Substitutions in a minibinder against a mayfly hepatic lectin-like protein

The target is a hepatic lectin-like protein from the mayfly Neocloeon triangulifer, and the sequence used may be one domain of it.

Target sequence: MERVEKYLNEMFNKLIEKQIDQVLEKDTEMEEKRRNDRGKLDALANIAERHIQVTESTLLECNLARSSNLTELSNGKNYSFHQTRANWTFASEFCSKKGLNLATITDENDAQVVAAEGRRIYNDGWWVSARNVEREFQWLDGSVLELDSPLWRDGTDKTKDCVYIYNYSNGKLRSRACNENLPFICELPSECY

Starting minibinder, 63 residues: NKNGKISFKDREYLMEIKLKLDKKQLSLIKRLLAVPEDSPESIKIKAQIIATFMQIEEVRKML

Computed backbone of the complex, before any changes:
């Protein structure tokens, strides 16, 4: 009985430390809060509350997103194509209000598949989620679109801040001023699959 | 994000299960805070917290 209790307490303490360490991310101020047993339990309760909030939000947003008329393409991803011409910010907010994101193009297969469908619907450039933020092109998922990425169309003027896709030989990215109007592509977020 | 093995309906179901487990975990932690630190009740609650973490991890792996 005492040996089992000691083992359970050791497992519990390891589990608490693991959960707290996953949250801290080198934040030294948070490290001081977890030093006593009451502080550790309070921190664990806060983590659990955050998990509830994130799970509820994700469940609600993914259900909203799936209520859209989505088209699954051969890359296994789901999109909605919007011919309404809008600036990049409006397009991004439009997708977000539906629980979707402006599309992210992760590789050449995504580019080919998405650009082909865009051209089939309407032969134009289509807004995607990449935008220049402080001299770095970033997708809405936080990943970086490198300046030397093969996804770029050769000769693209990267001094423009917003990114669109067009069906240039298997789909390529170009940049344009964010206030210009283009059709746009919403994508089902990865957490909803 | 599991590669191609789970339907949207199954994912919604697993997310609902995860939500129930997260709520159970919070309730268990609050109960642990409310009992004496070395009591038999505290040991039972710690065992339930460990089991619930294991269930949450299993659901997470499916998502």
């Amino acid at each position: 009985m005492e040996r089992v209790e000691k083992y359970l307490n050791e497992m519990f303490n390891k589990l608490i430390e693991k959960q707290i360490d996953q949250v801290l991310e080198k934040d030294t101020e948070m490290e001081e809060k977890r030093r006593n047993d009451r502080g550790k339990l309070d921190a664990l309760a806060n983590i659990a509350e955050r998990h509830i909030q994130v799970t509820e939000s994700t469940l609600l947003e993914c259900n909203l997103a799936r209520s859209s008329n989505l088209t699954e393409l051969s890359n296994g991803k789901n999109y909605s194509f919007h011919q309404t011409r809008a600036n990049w910010t409006f397009a991004s907010e439009f997708c977000s209000k539906k629980g979707l994101n402006l599309a992210t193009i992760t590789d050449e297969n995504d580019a080919q598949v998405v650009a082909a469908e865009g051209r089939r619907i309407y032969n134009d450039g289509w807004w995607v989620s990449a935008r220049n933020v402080e001299r770095e092109f970033q997708w809405l998922d936080g990943s970086v679109l490198e300046l030397d990425s093969p996804l770029w169309r050769d000769g693209t003027d990267k001094t423009k801040d917003c990114v669109y896709i067009y069906n240039y030989s298997n789909g390529k990215l170009r940049s344009r001023a964010c206030n210009e109007n283009l059709p746009f592509i919403c994508e089902l977020p990865s957490e909803c699959y | 994000n599991k590669n191609g093995k789970i339907s949207f309906k199954d994912r919604e179901y697993l997310m609902e299960i995860k939500l129930k487990l997260d709520k159970k975990q919070l309730s268990l932690i609050k109960r642990l805070l409310a009992v004496p630190e070395d009591s038999p009740e505290s040991i039972k609650i710690k065992a339930q917290i460990i089991a619930t973490f294991m269930q949450i991890e299993e659901v997470r792996k499916m998502l």

The site runs along a helical stretch of the target from Arg38 to Arg66, beside loop residues that include Leu188, Cys192 and Tyr193. The binder's first helix follows this stretch, while its second starts out against target residues between Glu5 and Gln19. All structures and outcomes here are computed predictions, with no laboratory measurement behind them. Each design is made from the current lead, the best sequence so far, and compared with it. Every substitution is in the binder.

1. Phe8His and Leu32Asp alter opposite ends of the first helix. Phe8 lies against the target's Arg66, Leu188 and Tyr193, and Leu32 against its Phe12 and Leu41. The design ranks far lower, and the model cannot place it reliably. Both substitutions bring polar groups to largely hydrophobic contacts, where shedding water is probably costly, though either could be responsible.

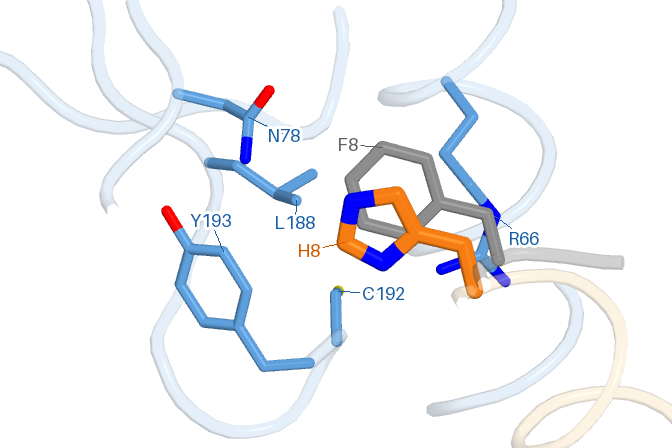
Phe8His near target Arg66, Leu188 and Tyr193, with the old side chain gray, the new one orange and target residues blue. In every panel, a dashed line is a polar contact in that particular model; the text counts only contacts that most of the models share.

2. Ile6Leu changes a loop residue with no lasting target contact, and Arg11Met replaces a first-helix arginine. That arginine touches the target's Cys192 and Tyr193 and hydrogen-bonds to the backbone of Glu191 and Tyr193, but sits near the like charge of Arg66. The modelled interaction gets weaker. Leu6 reaches target Tyr193, and Met11 keeps the contacts with Cys192 and Tyr193 without the hydrogen bonds. Methionine may offer too little in exchange for them.

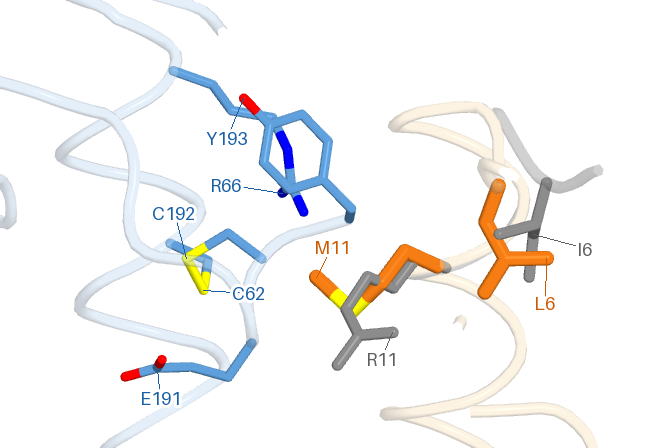
Arg11Met and Ile6Leu with target Arg66, Glu191, Cys192 and Tyr193.

3. Phe8His is now paired with Leu19Tyr. Phe8 meets the target's Arg66, Leu188 and Tyr193, while Leu19, midway along the first helix, rests on its Ile52, Thr55 and Glu56. The pair is expected to reduce affinity sharply, and no dependable complex emerges. Histidine is again suspect, but tyrosine may also be too bulky for the space between the helices.

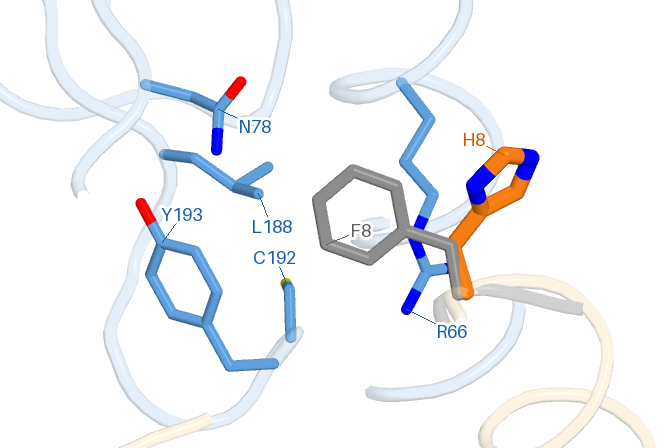
Phe8His, laid onto the earlier pose, near target Arg66, Leu188 and Tyr193.

4. Leu32Thr and Lys46Val affect both binder helices. Leu32 contacts the target's Phe12 and Leu41, and Lys46 also touches Phe12 while hydrogen-bonding to its Asn9. This design ranks much lower, with its position on the target uncertain. Both replacements are short and β-branched, so they may reach Phe12 poorly and destabilize their helices.

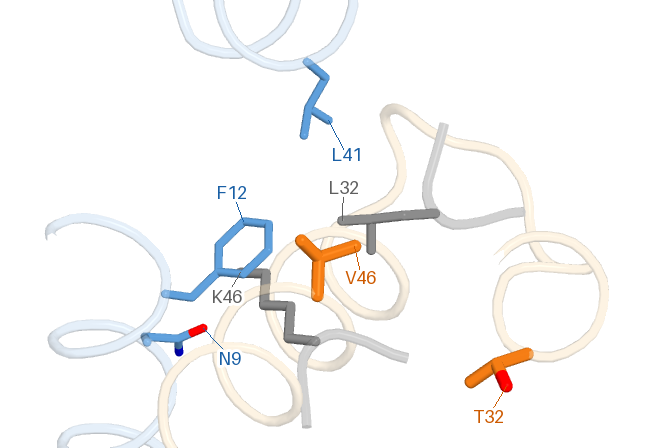
Leu32Thr and Lys46Val, laid onto the earlier pose, with target Asn9, Phe12 and Leu41.

5. Asp22Ile is combined with Met54Leu. Asp22, in the first helix, touches the target's His51 and Ile52 and hydrogen-bonds to Thr55, whereas Met54, in the second, only grazes its Met11. The modelled interaction gets stronger, and this design becomes the current lead. Ile22 contacts target Ala48, His51 and Ile52, and Leu54 has no consistent partner. Binder Lys30 gains a salt bridge to target Glu49, although positions 18 and 22 lose their hydrogen bonds to Thr55. Removing a charge beside Ile52 plausibly helps, but the two substitutions are not separated.

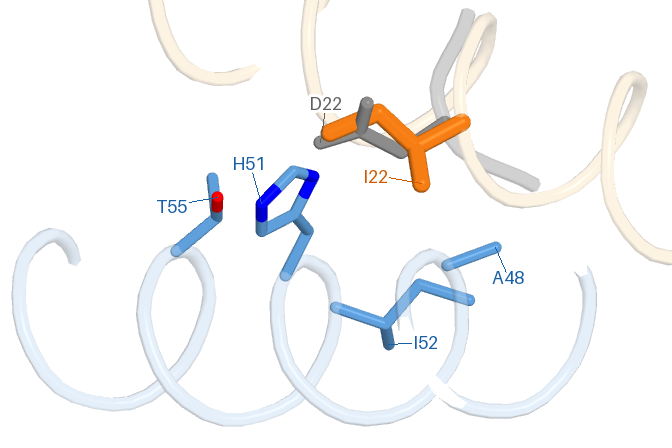
Asp22Ile with target Ala48, His51, Ile52 and Thr55.

6. Phe8Arg and Leu19His replace the ring lying against the target's Arg66, Leu188 and Tyr193 and the leucine on its Ile52, Thr55 and Glu56. The design falls far down the ranking and has no trustworthy placement. Arginine may be repelled by target Arg66, and histidine probably covers Ile52 less well than leucine does.

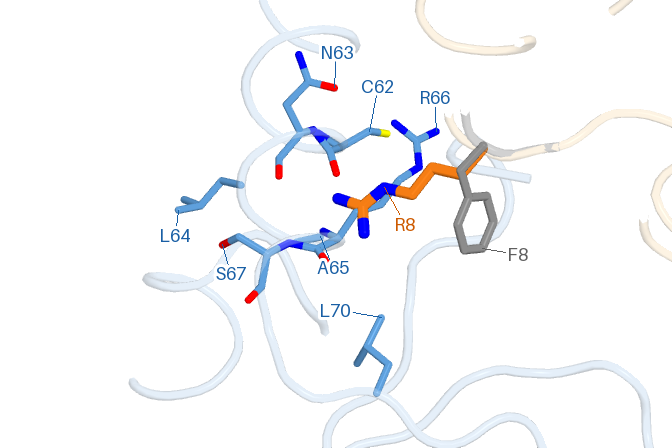
Phe8Arg, laid onto the earlier pose, near target Cys62, Ala65, Arg66 and Leu70.

7. Asn1Tyr changes the binder's first residue, which touches target Tyr193, and Met15Leu changes a first-helix residue resting on target Thr58. A large reduction in affinity is predicted, and the binding arrangement is unresolved. The contacts do not explain so large an effect. Branched leucine might fit less well than flexible methionine, or the terminal tyrosine might interfere.

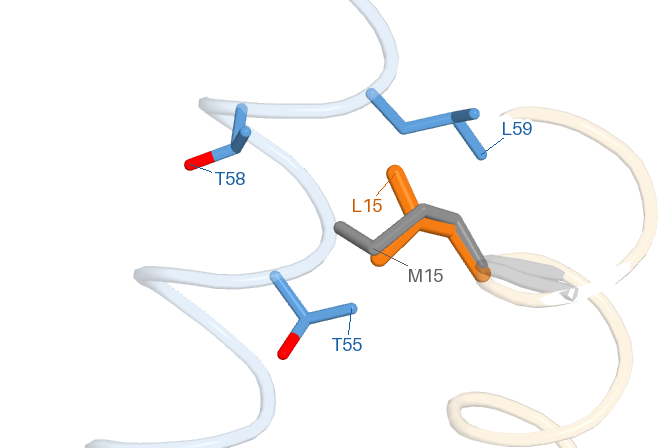
Met15Leu, laid onto the earlier pose, with target Thr55, Thr58 and Leu59.

8. Arg11Ile and Met15Asn lie one helical turn apart. Arg11 touches the target's Cys192 and Tyr193 and bonds to the backbone there, while Met15 contacts its Thr58. The modelled interaction becomes much weaker. Ile11 retains only target Tyr193, and Asn15 just brushes Leu59. Binder Phe8 picks up target Asn78, and Ile22 loses Ala48. Shortening two adjacent interface side chains probably leaves this region underfilled.

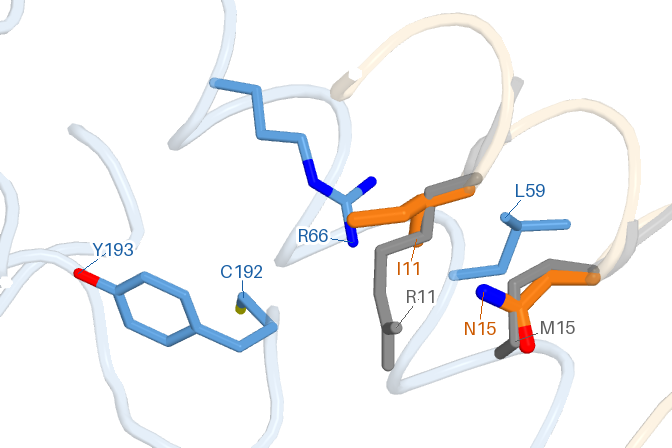
Arg11Ile and Met15Asn, with the old binder laid onto the new pose, near target Leu59, Arg66, Cys192 and Tyr193.

9. Ile6Leu returns, alongside Ile22Gln. Ile6 has no persistent partner, and Ile22 lies against the target's Ala48, His51 and Ile52. The design ranks higher and takes over as the current lead. Gln22 keeps His51 and Ile52 and restores the hydrogen bond to target Thr55. Leu6 makes no regular contact, and binder Asn1 and Phe8 lose target Tyr193. Glutamine is the likelier contributor, since it offers aspartate's hydrogen bonding without the charge.

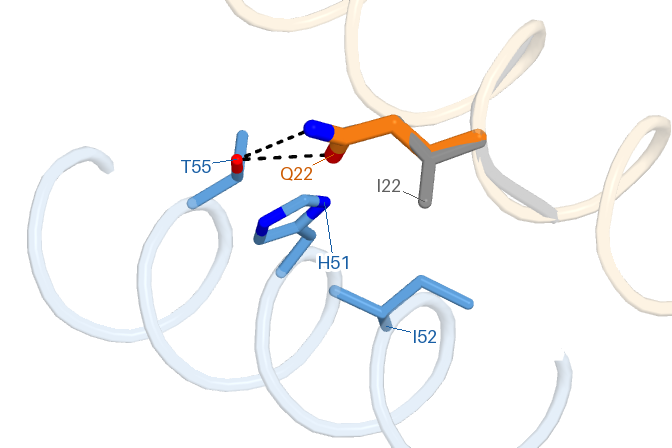
Ile22Gln, with the old binder laid onto the new pose, beside target His51, Ile52 and Thr55.

10. Glu16Gln and Leu26Lys both fall in the first helix. Glu16 touches target Leu59, and Leu26 covers the target's Ala45, Ala48, Glu49 and Ile52. The substitutions are expected to reduce affinity greatly. Gln16 keeps its contact. Lys26 still touches Ile52 and forms a salt bridge with Glu49, but leaves both alanines, and binder Lys30 loses its own bridge to Glu49. The likely cost is uncovering a hydrophobic patch with no net gain in salt bridges.

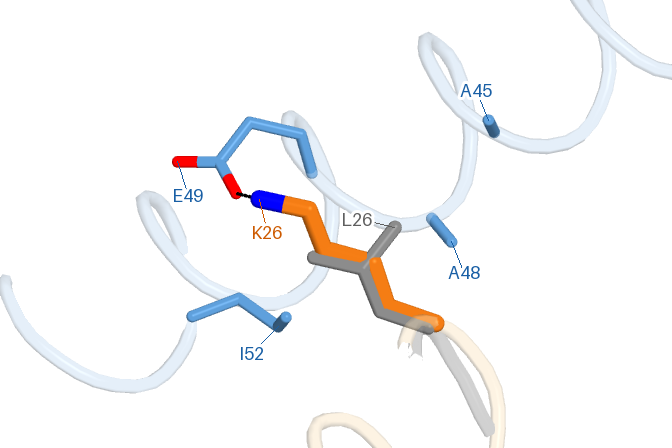
Leu26Lys with target Ala45, Ala48, Glu49 and Ile52.

11. Lys18Asn replaces a residue that only skims target Thr55, and Phe53Ser replaces a second-helix ring lying on the target's Leu15 and Gln19. The result ranks lower. Asn18 remains marginal, while Ser53 keeps Leu15 but loses Gln19. The missing ring may matter for target coverage or for the binder's own fold.

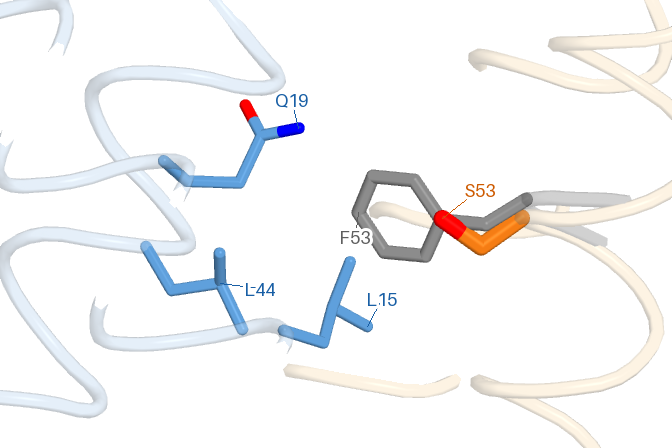
Phe53Ser with target Leu15, Gln19 and Leu44.

12. Lys18Met and Gln22Arg both face target Thr55. Lys18 scarcely reaches it, while Gln22 hydrogen-bonds to it and touches His51 and Ile52. The modelled interaction weakens. Met18 now rests on Thr55, and Arg22 hydrogen-bonds to both His51 and Thr55, but loses Ile52. Binder Phe53 also loses target Leu15. An extra hydrogen bond apparently does not make up for these losses, consistent with position 22 favoring an uncharged side chain against Ile52.

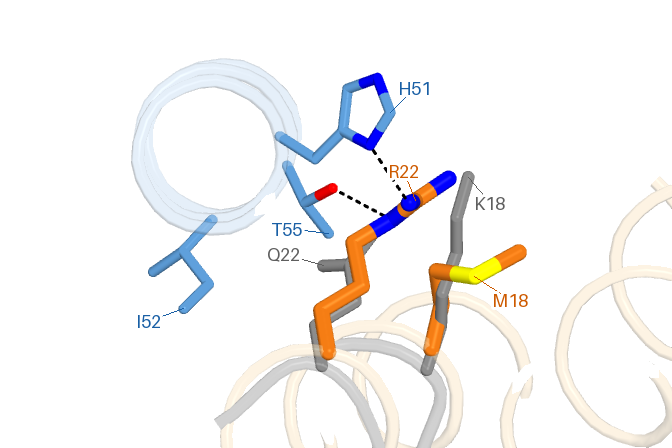
Gln22Arg and Lys18Met with target His51, Ile52 and Thr55.

13. Phe8Lys is paired with Gln25Met. In the current lead, Phe8 contacts the target's Arg66 and Leu188, and Gln25 has only a glancing contact with its Ala48. Affinity is expected to fall. Lys8 keeps only Arg66, and Met25 has no stable partner. The binder also loses the Lys30 bridge to target Glu49 and the Phe53 contact with target Gln19. Lysine probably suits neither the hydrophobic Leu188 nor the positive Arg66.

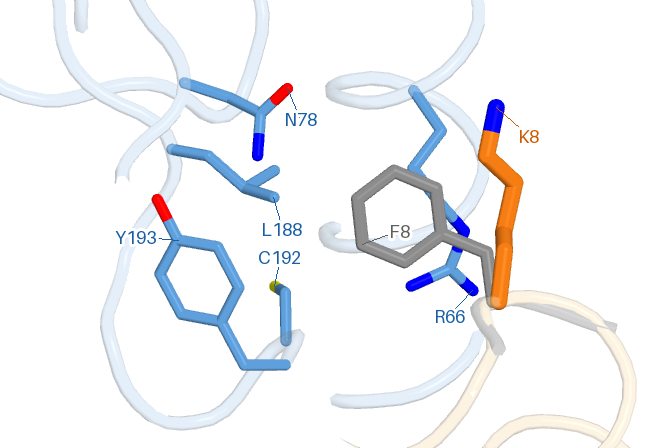
Phe8Lys near target Arg66, Leu188 and Tyr193.

14. Lys23Trp and Leu33Gln alter the middle and end of the first helix. Lys23 touches target Ile52 and forms a salt bridge with Glu56. Leu33 lies on the target's Arg38 and Leu41, with a backbone hydrogen bond to Arg38. The design ranks far lower, and the model settles on no credible arrangement. Tryptophan cannot form the salt bridge and glutamine is a polar partner for Leu41, so either could account for the drop.

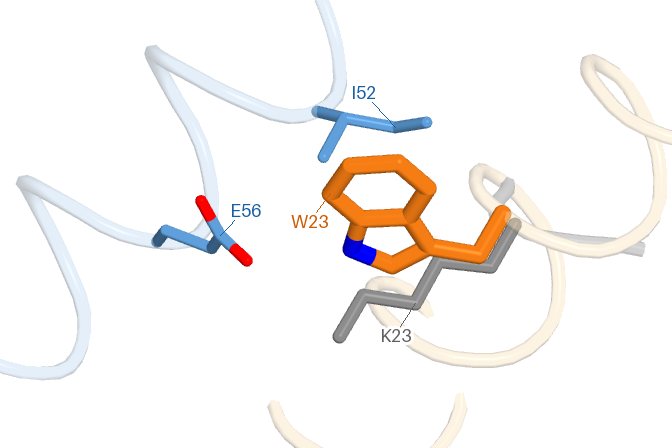
Lys23Trp, laid onto the earlier pose, with target Ile52 and Glu56.

15. Arg11Phe and Glu12Met replace neighboring charged residues. Arg11 sits near target Arg66, touches Cys192 and Tyr193, and bonds to the backbone of Glu191 and Tyr193, while Glu12 hydrogen-bonds to target Asn63. The pair is expected to enhance affinity and becomes the current lead. Phe11 contacts the target's Thr58, Cys192 and Tyr193, and Met12 spans its Leu59, Cys62, Asn63 and Arg66. Binder Phe8 adds target Cys62 and Ala65, and Asn1 regains Tyr193, though Phe53 loses Leu15. A broader hydrophobic cluster seems to outweigh the lost hydrogen bonds. The ring may fill space that methionine and isoleucine at position 11 do not, although Met12 could supply much of the gain.

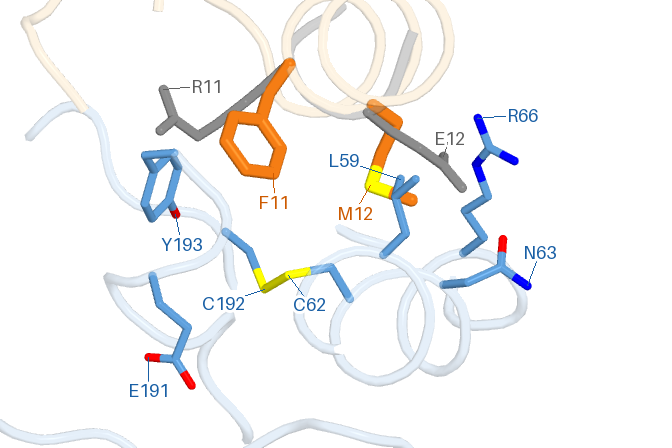
Arg11Phe and Glu12Met, with the old binder laid onto the new pose, among target Leu59, Cys62, Asn63, Arg66, Cys192 and Tyr193.

16. Asn1Ser changes the terminal residue touching target Tyr193, and Lys18Arg changes one at the fringe of target Thr55. The ranking is essentially unchanged, and the current lead is retained. Ser1 has only a faint contact with Tyr193, Arg18 settles against Thr55, and binder Leu33 loses its backbone hydrogen bond to target Arg38. These positions may be tolerant, or small effects may cancel.

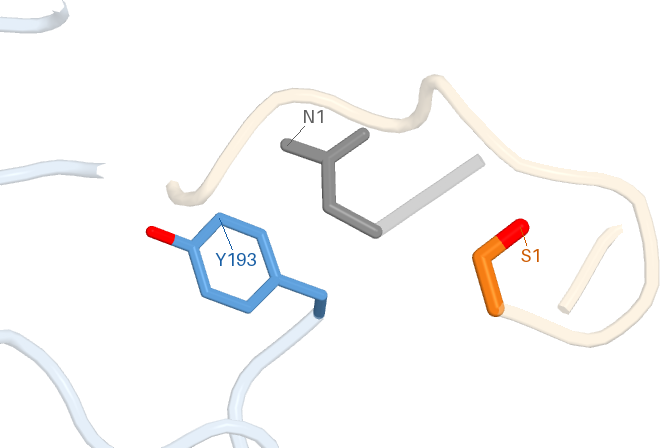
Asn1Ser, with the old binder laid onto the new pose, beside target Tyr193.

17. Phe8Arg is combined with the reversion Met12Glu. Phe8 now contacts the target's Cys62, Ala65, Arg66, Leu70, Leu188 and Cys192, and Met12 its Leu59, Cys62, Asn63 and Arg66. The modelled interaction gets weaker. Arg8 retains only the like-charged Arg66, and Glu12 hardly reaches Asn63. Binder Met15 loses target Thr55, and Glu16 loses Leu59 and its salt bridge with Arg66, although Phe53 regains Leu15. The two charges appear to break up the hydrophobic cluster.

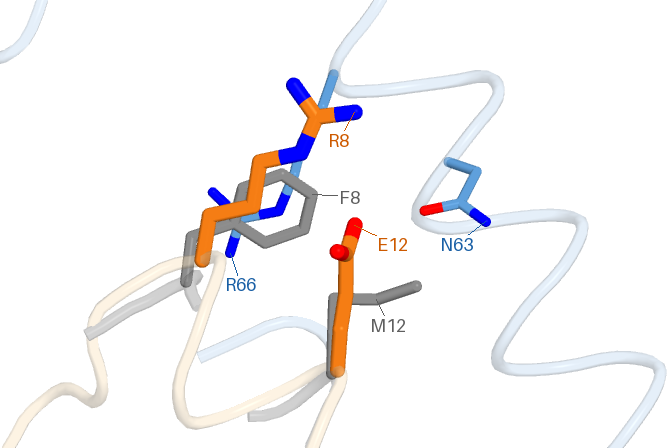
Phe8Arg and Met12Glu, with the old binder laid onto the new pose, near target Asn63 and Arg66.

The best overall is design 15, which carries Ile6Leu, Arg11Phe, Glu12Met, Asp22Gln and Met54Leu. It ranks far above the starting binder, and its interface is predicted with confidence.

Final sequence: NKNGKLSFKDFMYLMEIKLKLQKKQLSLIKRLLAVPEDSPESIKIKAQIIATFLQIEEVRKML

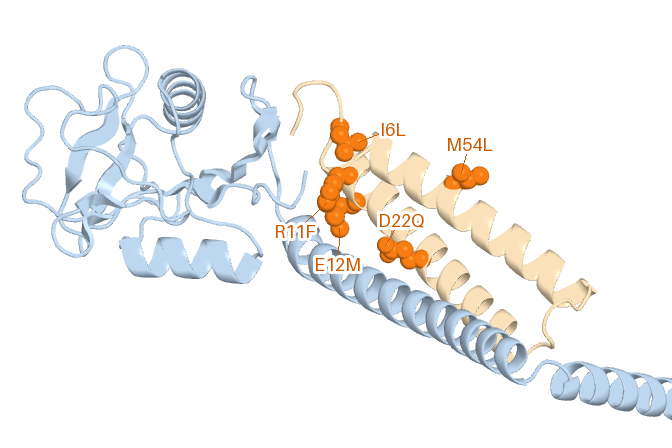
The final complex, with the target pale blue, the binder pale orange and side chains that differ from the start as orange spheres.

The predictions favor a long helix with a mostly hydrophobic face, though the paired substitutions leave each individual preference an inference. At one end, binder Phe8, Phe11 and Met12 supply large nonpolar side chains to the surface around target Cys62, Arg66, Leu188, Cys192 and Tyr193. Binder Met15 and Leu19 continue the strip over target Thr55, Thr58 and Leu59. Further along, binder Leu26 and Ile29 cover target Ala45, and Leu32 and Leu33 meet target Leu41.

Polar groups are favored where they have a matching partner and leave that strip intact: neutral Gln22 at target Thr55, Lys23 at target Glu56, and Glu16 at target Arg66. Binder positions 6, 18 and 54 make little direct contribution to the final interface. The predictions argue against histidine or positive charge at binder position 8, short side chains at 11 and 15, rings at 19, charge at 22, and polar replacements for the leucines at 26, 32 and 33. A new hydrogen bond or salt bridge is not expected to repay the loss of hydrophobic coverage on this target.